Interviewer: A phenylalanine in one of the target's loops meets both helices of a 65-residue minibinder. The target is a Rieske (2Fe-2S) iron-sulfur domain protein from Cyanophyceae.

Its sequence is: MAKSKVASTSEVSGDKVLKAKVNGQPVLVSKSGDSYCAIAGKCPHLNLPMSKGKVENGTITCPFHGSKFDLCSGKNVEWVDSFVGIPLPGVAKKMVAMGKEPTDVASFAVSQEGEDLYIDA

The binder starts as: SEQEEELEDLLELLFDAVQKLAKEVANSGSSNPTEAIVLLSMAFIRLIERLRESSSESELSLLLG

Co-folded model of the target and the binder:
């Protein structure tokens, strides 16, 4: 598997994500304590970009429909609950989900060589 | 791809506009702002479907230009 450089350590902070590209696909890179994490950058609900999402408590919330993912594991924490930050009632959540079940995003191991960060794609 | 990047830029631009519209609807004093937000959320899904069906370079260039 080939490694891809995705960032320098100076570009990544603990309170936001860095959008990078790996093999043409968006990846969100973040810092967790003294280590670095990476997940796929599109929400599996409607394949929409998550880079503008709110980062809080080690998670990112998709800005479009509120699905929430762990920034290191990619595990889904919450599924479709809002529209652009405005809560949806329960039946509307099911309509907006479009039959999609809660789904994780891919996560990637991040390695560091000096000031450079890499992932296997 | 260049087409994929252009679509991503358009989607990020759409987020800002749609969020602004949704906030205006929520704050309008309408008798049923919840119903309006639900309708807007469904209209947004339809828009995304149309943009993906119409993702030829010429149509994306027209929308972006």
């Amino acid at each position: 598997m080939a490694k891809s450089k995705v960032a320098s350590t100076s570009e990544v902070s603990g309170d936001k994500v860095l959008k990078a590209k790996v093999n043409g696909q968006p990846v969100l890179v973040s810092k967790s304590g003294d280590s670095y994490c990476a997940i796929a950058g599109k929400c599996p609900h409607l394949n929409l970009p998550m880079s503008k999402g709110k980062v809080e408590n080690g998670t990112i919330t998709c800005p479009f429909h509120g699905s929430k993912f762990d920034l290191c594991s990619g595990k889904n924490v919450e599924w479709v609950d809002s529209f652009v930050g405005i809560p949806l009632p329960g039946v509307a959540k099911k309509m907006v989900a479009m039959g999609k079940e809660p789904t994780d995003v891919a996560s990637f191991a991040v390695s560091q060589e000096g000031e450079d960060l890499y992932i296997d794609a | 791809s260049e087409q994929e990047e252009e679509l991503e830029d358009l989607l990020e631009l759409l987020f800002d506009a749609v969020q602004k519209l949704a906030k205006e609807v929520a704050n309008s004093g309408s008798s049923n702002p919840t119903e309006a937000i639900v309708l807007l959320s469904m209209a947004f899904i339809r828009l995304i479907e149309r943009l993906r069906e119409s993702s030829s370079e010429s149509e994306l260039s027209l929308l972006l230009g």

How much is known about this pair?

Designer: All structures and binding effects here are computed estimates, untested by experiment. In the starting model, that residue, the target's Phe83, touches the binder's Val18 on helix 1 and Leu40, Ser41 and Phe44 on helix 2. Each step changes the baseline, the best design so far.

Interviewer: The first mutation is F15R, on helix 1. The binder's Phe15 rests against the target's Lys52, Pro63, Phe64 and Val84. What happens?

Designer: The calculation favors it, so it becomes the baseline. Arg15 still lies against Pro63, Phe64 and Val84, and adds a hydrogen bond to the Pro63 backbone. The likely advantage is a side chain that both covers this patch and donates a hydrogen bond. Nearby contacts also shift: the binder's Glu8 pairs with the target's Lys19, while Glu12 lets go of Lys19 and Ser51.

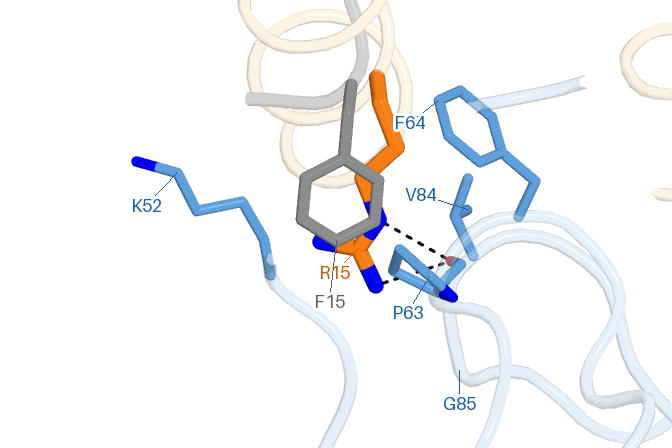
F15R near the target's Pro63, Phe64 and Val84, with the old side chain gray, the new one orange and target residues blue. Throughout, dashed lines are the polar contacts of just the one model drawn; the description keeps to bonds found in a majority of the models.

Interviewer: That leaves the binder's Glu12 leaning on the target's Pro49 and Lys52. What about E12Y?

Designer: This is expected to be a stronger binder, and Tyr12 is carried forward. It keeps both contacts, reaches the target's Phe64, and hydrogen-bonds to Ser51 and the backbone of Pro49, Ser51 and Lys52. A broad ring probably covers the proline, the phenylalanine and the lysine's carbon chain better than glutamate can.

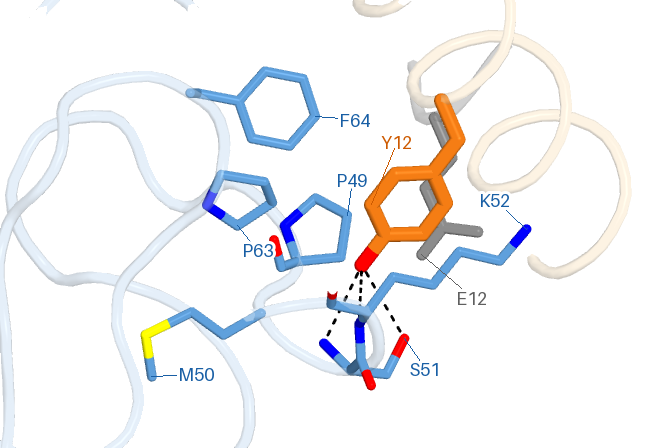
E12Y beside the target's Pro49, Ser51, Lys52 and Phe64.

Interviewer: On helix 2, the binder's Ser41 touches the target's Phe83 and Val96. How does S41H fare?

Designer: It is favored by the calculation and joins F15R+E12Y in the baseline. His41 retains those neighbors, extends to the target's His65 and Met98, and forms a hydrogen bond with His65. The compact ring seems to fill space that serine leaves empty while offering a polar partner, even though the binder's Met42 loses touch with the target's Met95 and Val96.

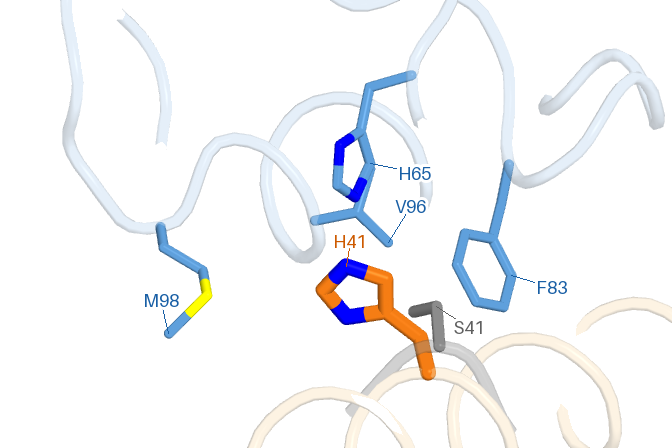
S41H among the target's His65, Phe83, Val96 and Met98.

Interviewer: The binder's Val38 sits against Ala92 and Met95 in a target helix. What does V38I do?

Designer: Predicted binding is about the same, so Val38 stays. Isoleucine meets the same residues, and its extra carbon apparently finds nothing useful to cover.

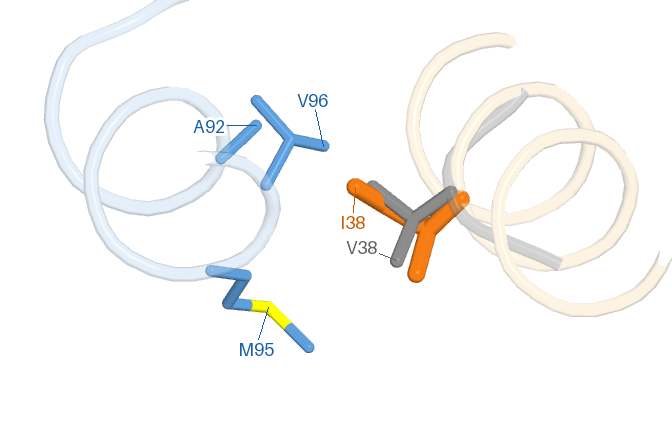
V38I facing the target's Ala92, Met95 and Val96.

Interviewer: And A26V? Ala26, on the binder's first helix, has no lasting contact with the target.

Designer: The calculation has no real preference, and the baseline stands. Val26 reaches the target's Ile86, and the binder's Ala22 and Ile37 pick up nonpolar contacts too. These may be too peripheral to matter.

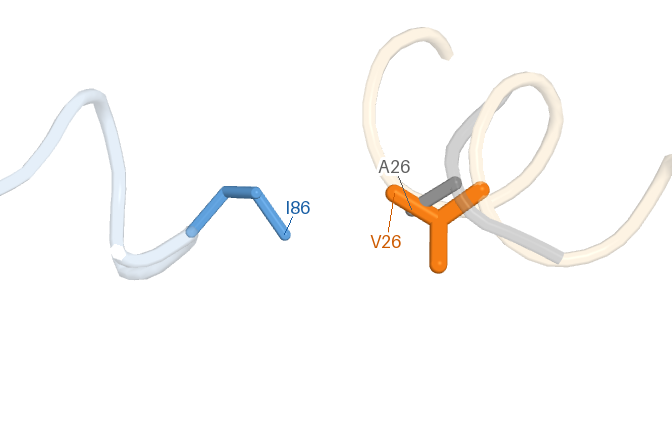
A26V near the target's Ile86.

Interviewer: The binder's Leu11 lies on the target's Leu48 and Pro49. Does L11I change anything?

Designer: It is expected to bind much as before, so leucine remains. Ile11 adds the target's Phe64 to those partners, while the binder's Phe44 loses Leu48. That looks like an even trade within one hydrophobic cluster.

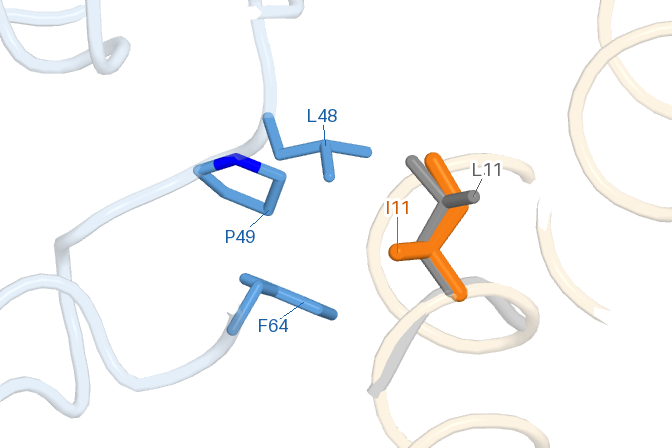
L11I with the target's Leu48, Pro49 and Phe64.

Interviewer: Take R15Q. The binder's Arg15 hydrogen-bonds to the target's Pro63 backbone and covers Pro63, Phe64 and Val84.

Designer: The result is expected to be a weaker binder, and arginine is kept. Gln15 preserves the hydrogen bond but packs only against Phe64. This suggests the bond is not enough without coverage of Pro63 and Val84.

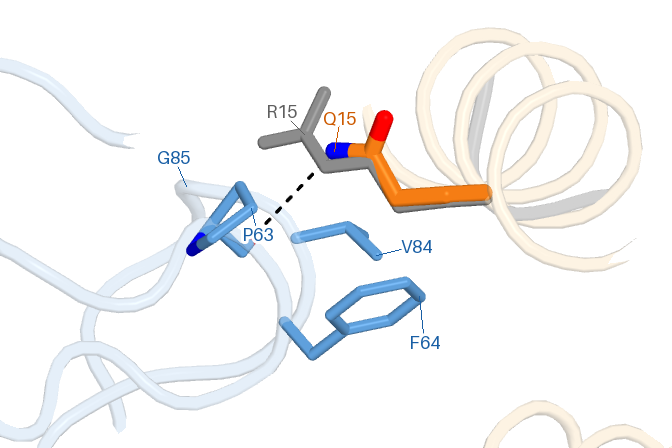
R15Q beside the target's Pro63, Phe64 and Val84.

Interviewer: One turn along, the binder's Gln19 touches the target's Val84 and hydrogen-bonds to its backbone. What comes of Q19I?

Designer: The calculation disfavors it, so Gln19 stays. Isoleucine still touches Val84 but has no polar group for the backbone. Losing that bond is the likely cost: even a hydrophobic target residue can present a backbone that needs a polar partner.

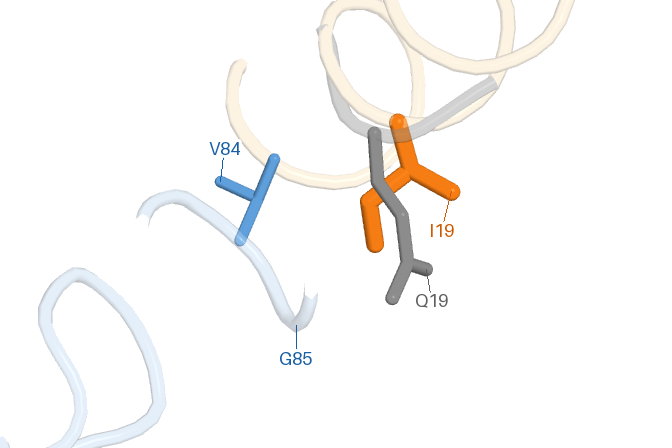
Q19I next to the target's Val84 and Gly85.

Interviewer: What of K23R, where the binder's Lys23 only grazes the target's Ile86?

Designer: It is neither favored nor disfavored, and is not adopted. Arginine makes the same glancing contact, so one long, positive side chain seems as good as another at this edge.

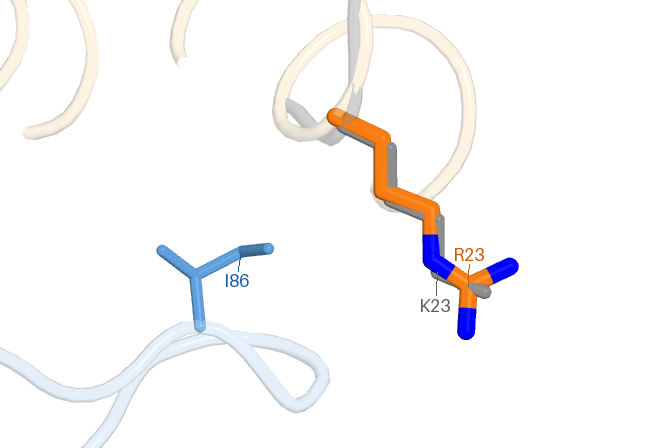
K23R near the target's Ile86.

Interviewer: Now R15H, again replacing the arginine that bonds to the target's Pro63 backbone and lies over Pro63, Phe64 and Val84.

Designer: Expected binding is essentially unchanged, and the baseline keeps Arg15. Histidine reproduces both the hydrogen bond and the packing. Phenylalanine lacked the bond and glutamine lacked some of the packing, so the position appears to want both. A full positive charge is probably unnecessary, since histidine is usually neutral.

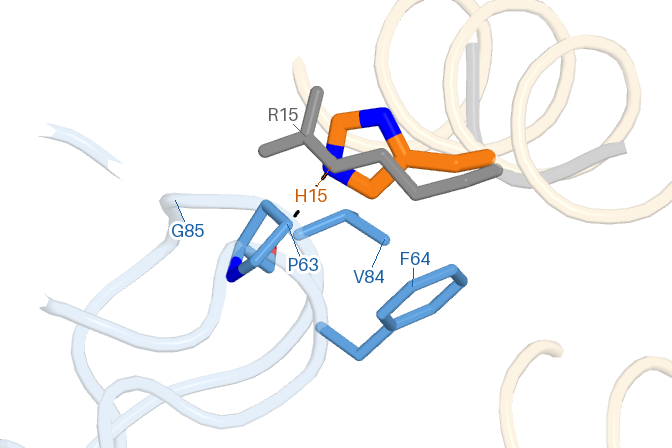
R15H against the target's Pro63, Phe64 and Val84.

Interviewer: The binder's His41 hydrogen-bonds to the target's His65 and nestles against it, Phe83, Val96 and Met98. How about H41Y?

Designer: That is expected to be a much weaker binder, so His41 remains. Tyr41 still bonds to His65 and touches Phe83, but it meets Val84 in place of Val96 and Met98. The binder's Ile45 also loses Met98, and Phe44 loses Leu48. Tyrosine is probably too long for the space that histidine fills, unsettling its neighbors.

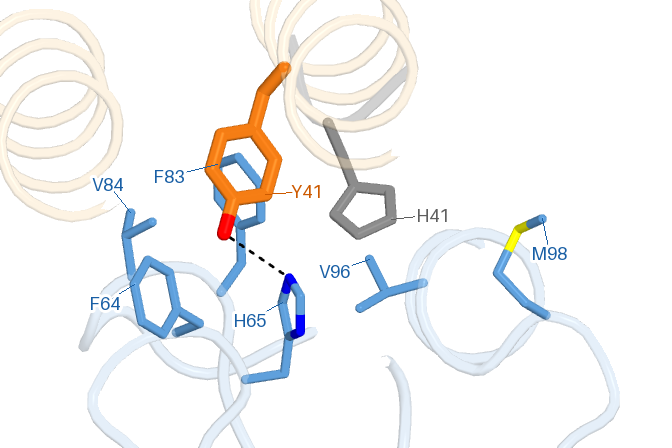
H41Y among the target's His65, Phe83, Val84, Val96 and Met98.

Interviewer: On helix 1, the binder's Glu8 forms a salt bridge with the target's Lys19, hydrogen-bonds to Ser51 and touches Pro49. What follows from E8K?

Designer: It is strongly disfavored by the calculation, and Glu8 is retained. Lys8 finds no stable partner, and the salt bridge between the binder's Glu5 and the target's Lys21 disappears as well. A positive charge facing these lysines is presumably repelled, loosening this end of the helix.

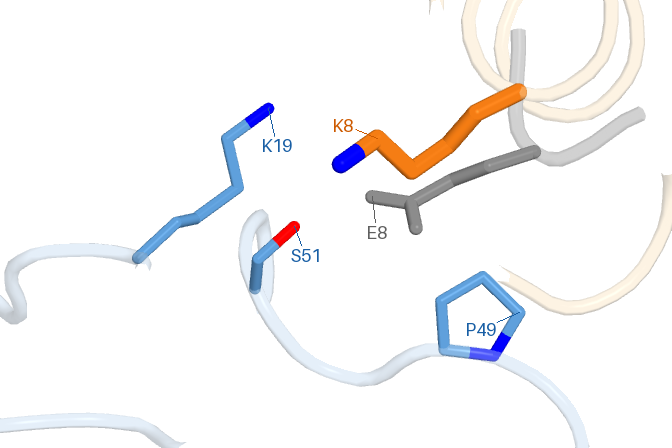
E8K opposite the target's Lys19, Pro49 and Ser51.

Interviewer: The binder's Ala22 just brushes the target's Val84 and Ile86. Where does A22K lead?

Designer: To a design expected to bind far more weakly, so alanine stays. Lys22 does settle against Ile86, but the binder's Arg15 loses its bond to the Pro63 backbone, and His41 loses Met98. A long, charged side chain beside this nonpolar loop may push the binder out of position.

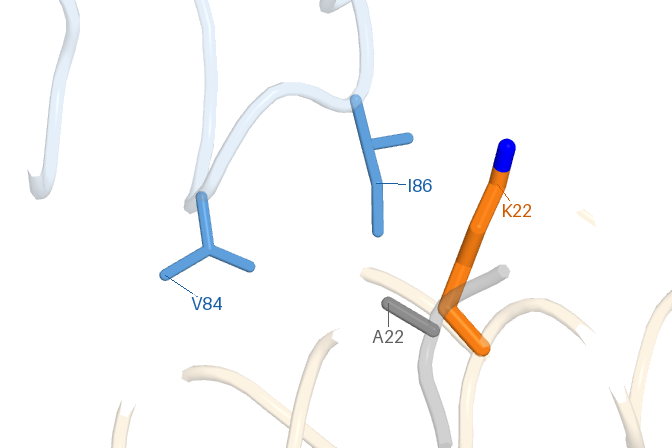
A22K beside the target's Val84 and Ile86.

Interviewer: Consider L11V, at the binder leucine that contacts the target's Leu48 and Pro49.

Designer: The calculation rates it about level with the baseline, which keeps Leu11. Valine holds on to Pro49 and exchanges Leu48 for Phe64. Together with the isoleucine result, this suggests that the exact shape of the aliphatic side chain matters little here.

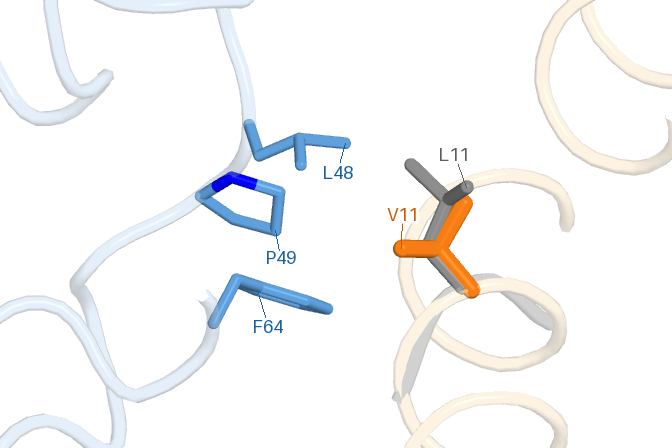
L11V near the target's Leu48, Pro49 and Phe64.

Interviewer: On helix 2, the binder's Phe44 spans the target's Leu48, Phe64 and Phe83. What is the effect of F44I?

Designer: A weaker binder is expected, and Phe44 stays. Ile44 reaches only Phe83, and a new contact between the binder's Ile45 and the target's Leu46 does not make up for it. Bridging these separate loops likely takes the reach of a ring.

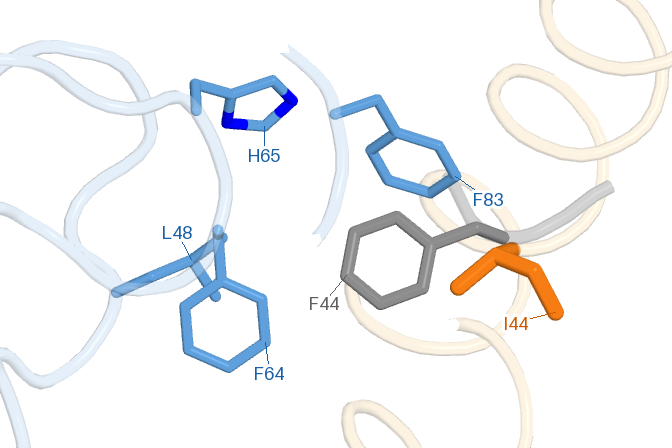
F44I with the target's Leu48, Phe64, His65 and Phe83.

Interviewer: And Y12K? The binder's Tyr12 covers the target's Pro49, Lys52 and Phe64, with hydrogen bonds to Ser51 and the surrounding backbone.

Designer: The calculation disfavors it heavily, leaving Tyr12 in place. Lys12 touches only Lys52 and makes none of those hydrogen bonds. The binder's Glu8 also loses its bond to Ser51, and Glu5 its salt bridge with Lys21. Removing the ring and placing a positive charge beside a target lysine probably both contribute.

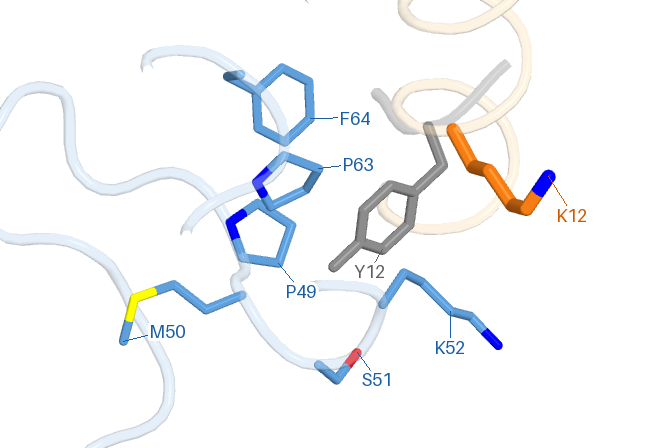
Y12K by the target's Pro49, Ser51, Lys52 and Phe64.

Interviewer: What about Y12F, replacing that same tyrosine, with its packing and its hydrogen bonds around the target's Ser51?

Designer: It is expected to bind about equally well, and the baseline is unchanged. Phe12 loses the hydrogen bonds but still covers Pro49, Lys52 and Phe64. So the advantage over glutamate and lysine seems to come mainly from the ring, with the hydroxyl adding little.

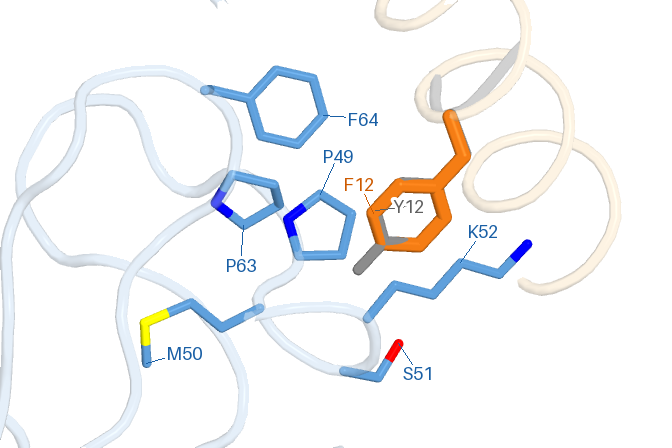
Y12F alongside the target's Pro49, Ser51, Lys52 and Phe64.

Interviewer: Which design comes out best overall?

Designer: F15R+E12Y+S41H, which is expected to be a much stronger binder than the starting design and has a confidently predicted interface.

Its sequence is: SEQEEELEDLLYLLRDAVQKLAKEVANSGSSNPTEAIVLLHMAFIRLIERLRESSSESELSLLLG

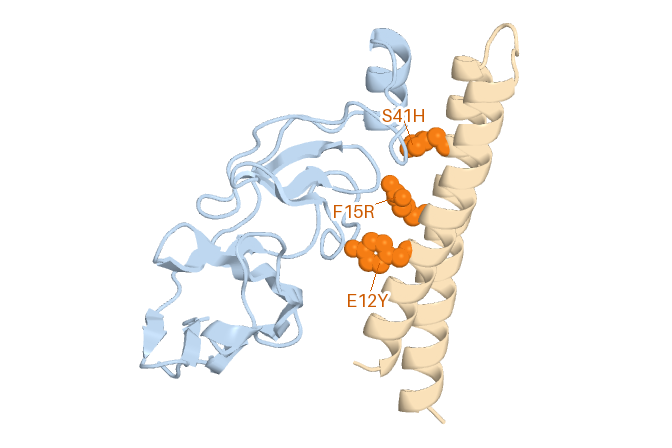
The final complex, with the target pale blue, the binder pale orange and the side chains changed by F15R+E12Y+S41H as orange spheres.

Interviewer: So what does this target want from a binder?

Designer: On helix 1, the predictions favor an acidic residue at position 8, facing the target's Lys19, and an aromatic ring at 12, over Pro49, Lys52 and Phe64. At 15 they favor arginine or histidine, which combine packing with a bond to the Pro63 backbone, and at 19 a glutamine that bonds to the Val84 backbone. On helix 2, they favor histidine at 41, against the target's His65 and Met98, and phenylalanine at 44, bridging Leu48, Phe64 and Phe83.

Binder position 11 tolerates leucine, isoleucine or valine, and the modest changes at 23, 26 and 38 bring no predicted gain. The largest predicted losses, and the things most to avoid, are lysine at 8 or 12 near the target's own lysines, lysine in place of the small Ala22, and a ring as long as tyrosine at 41.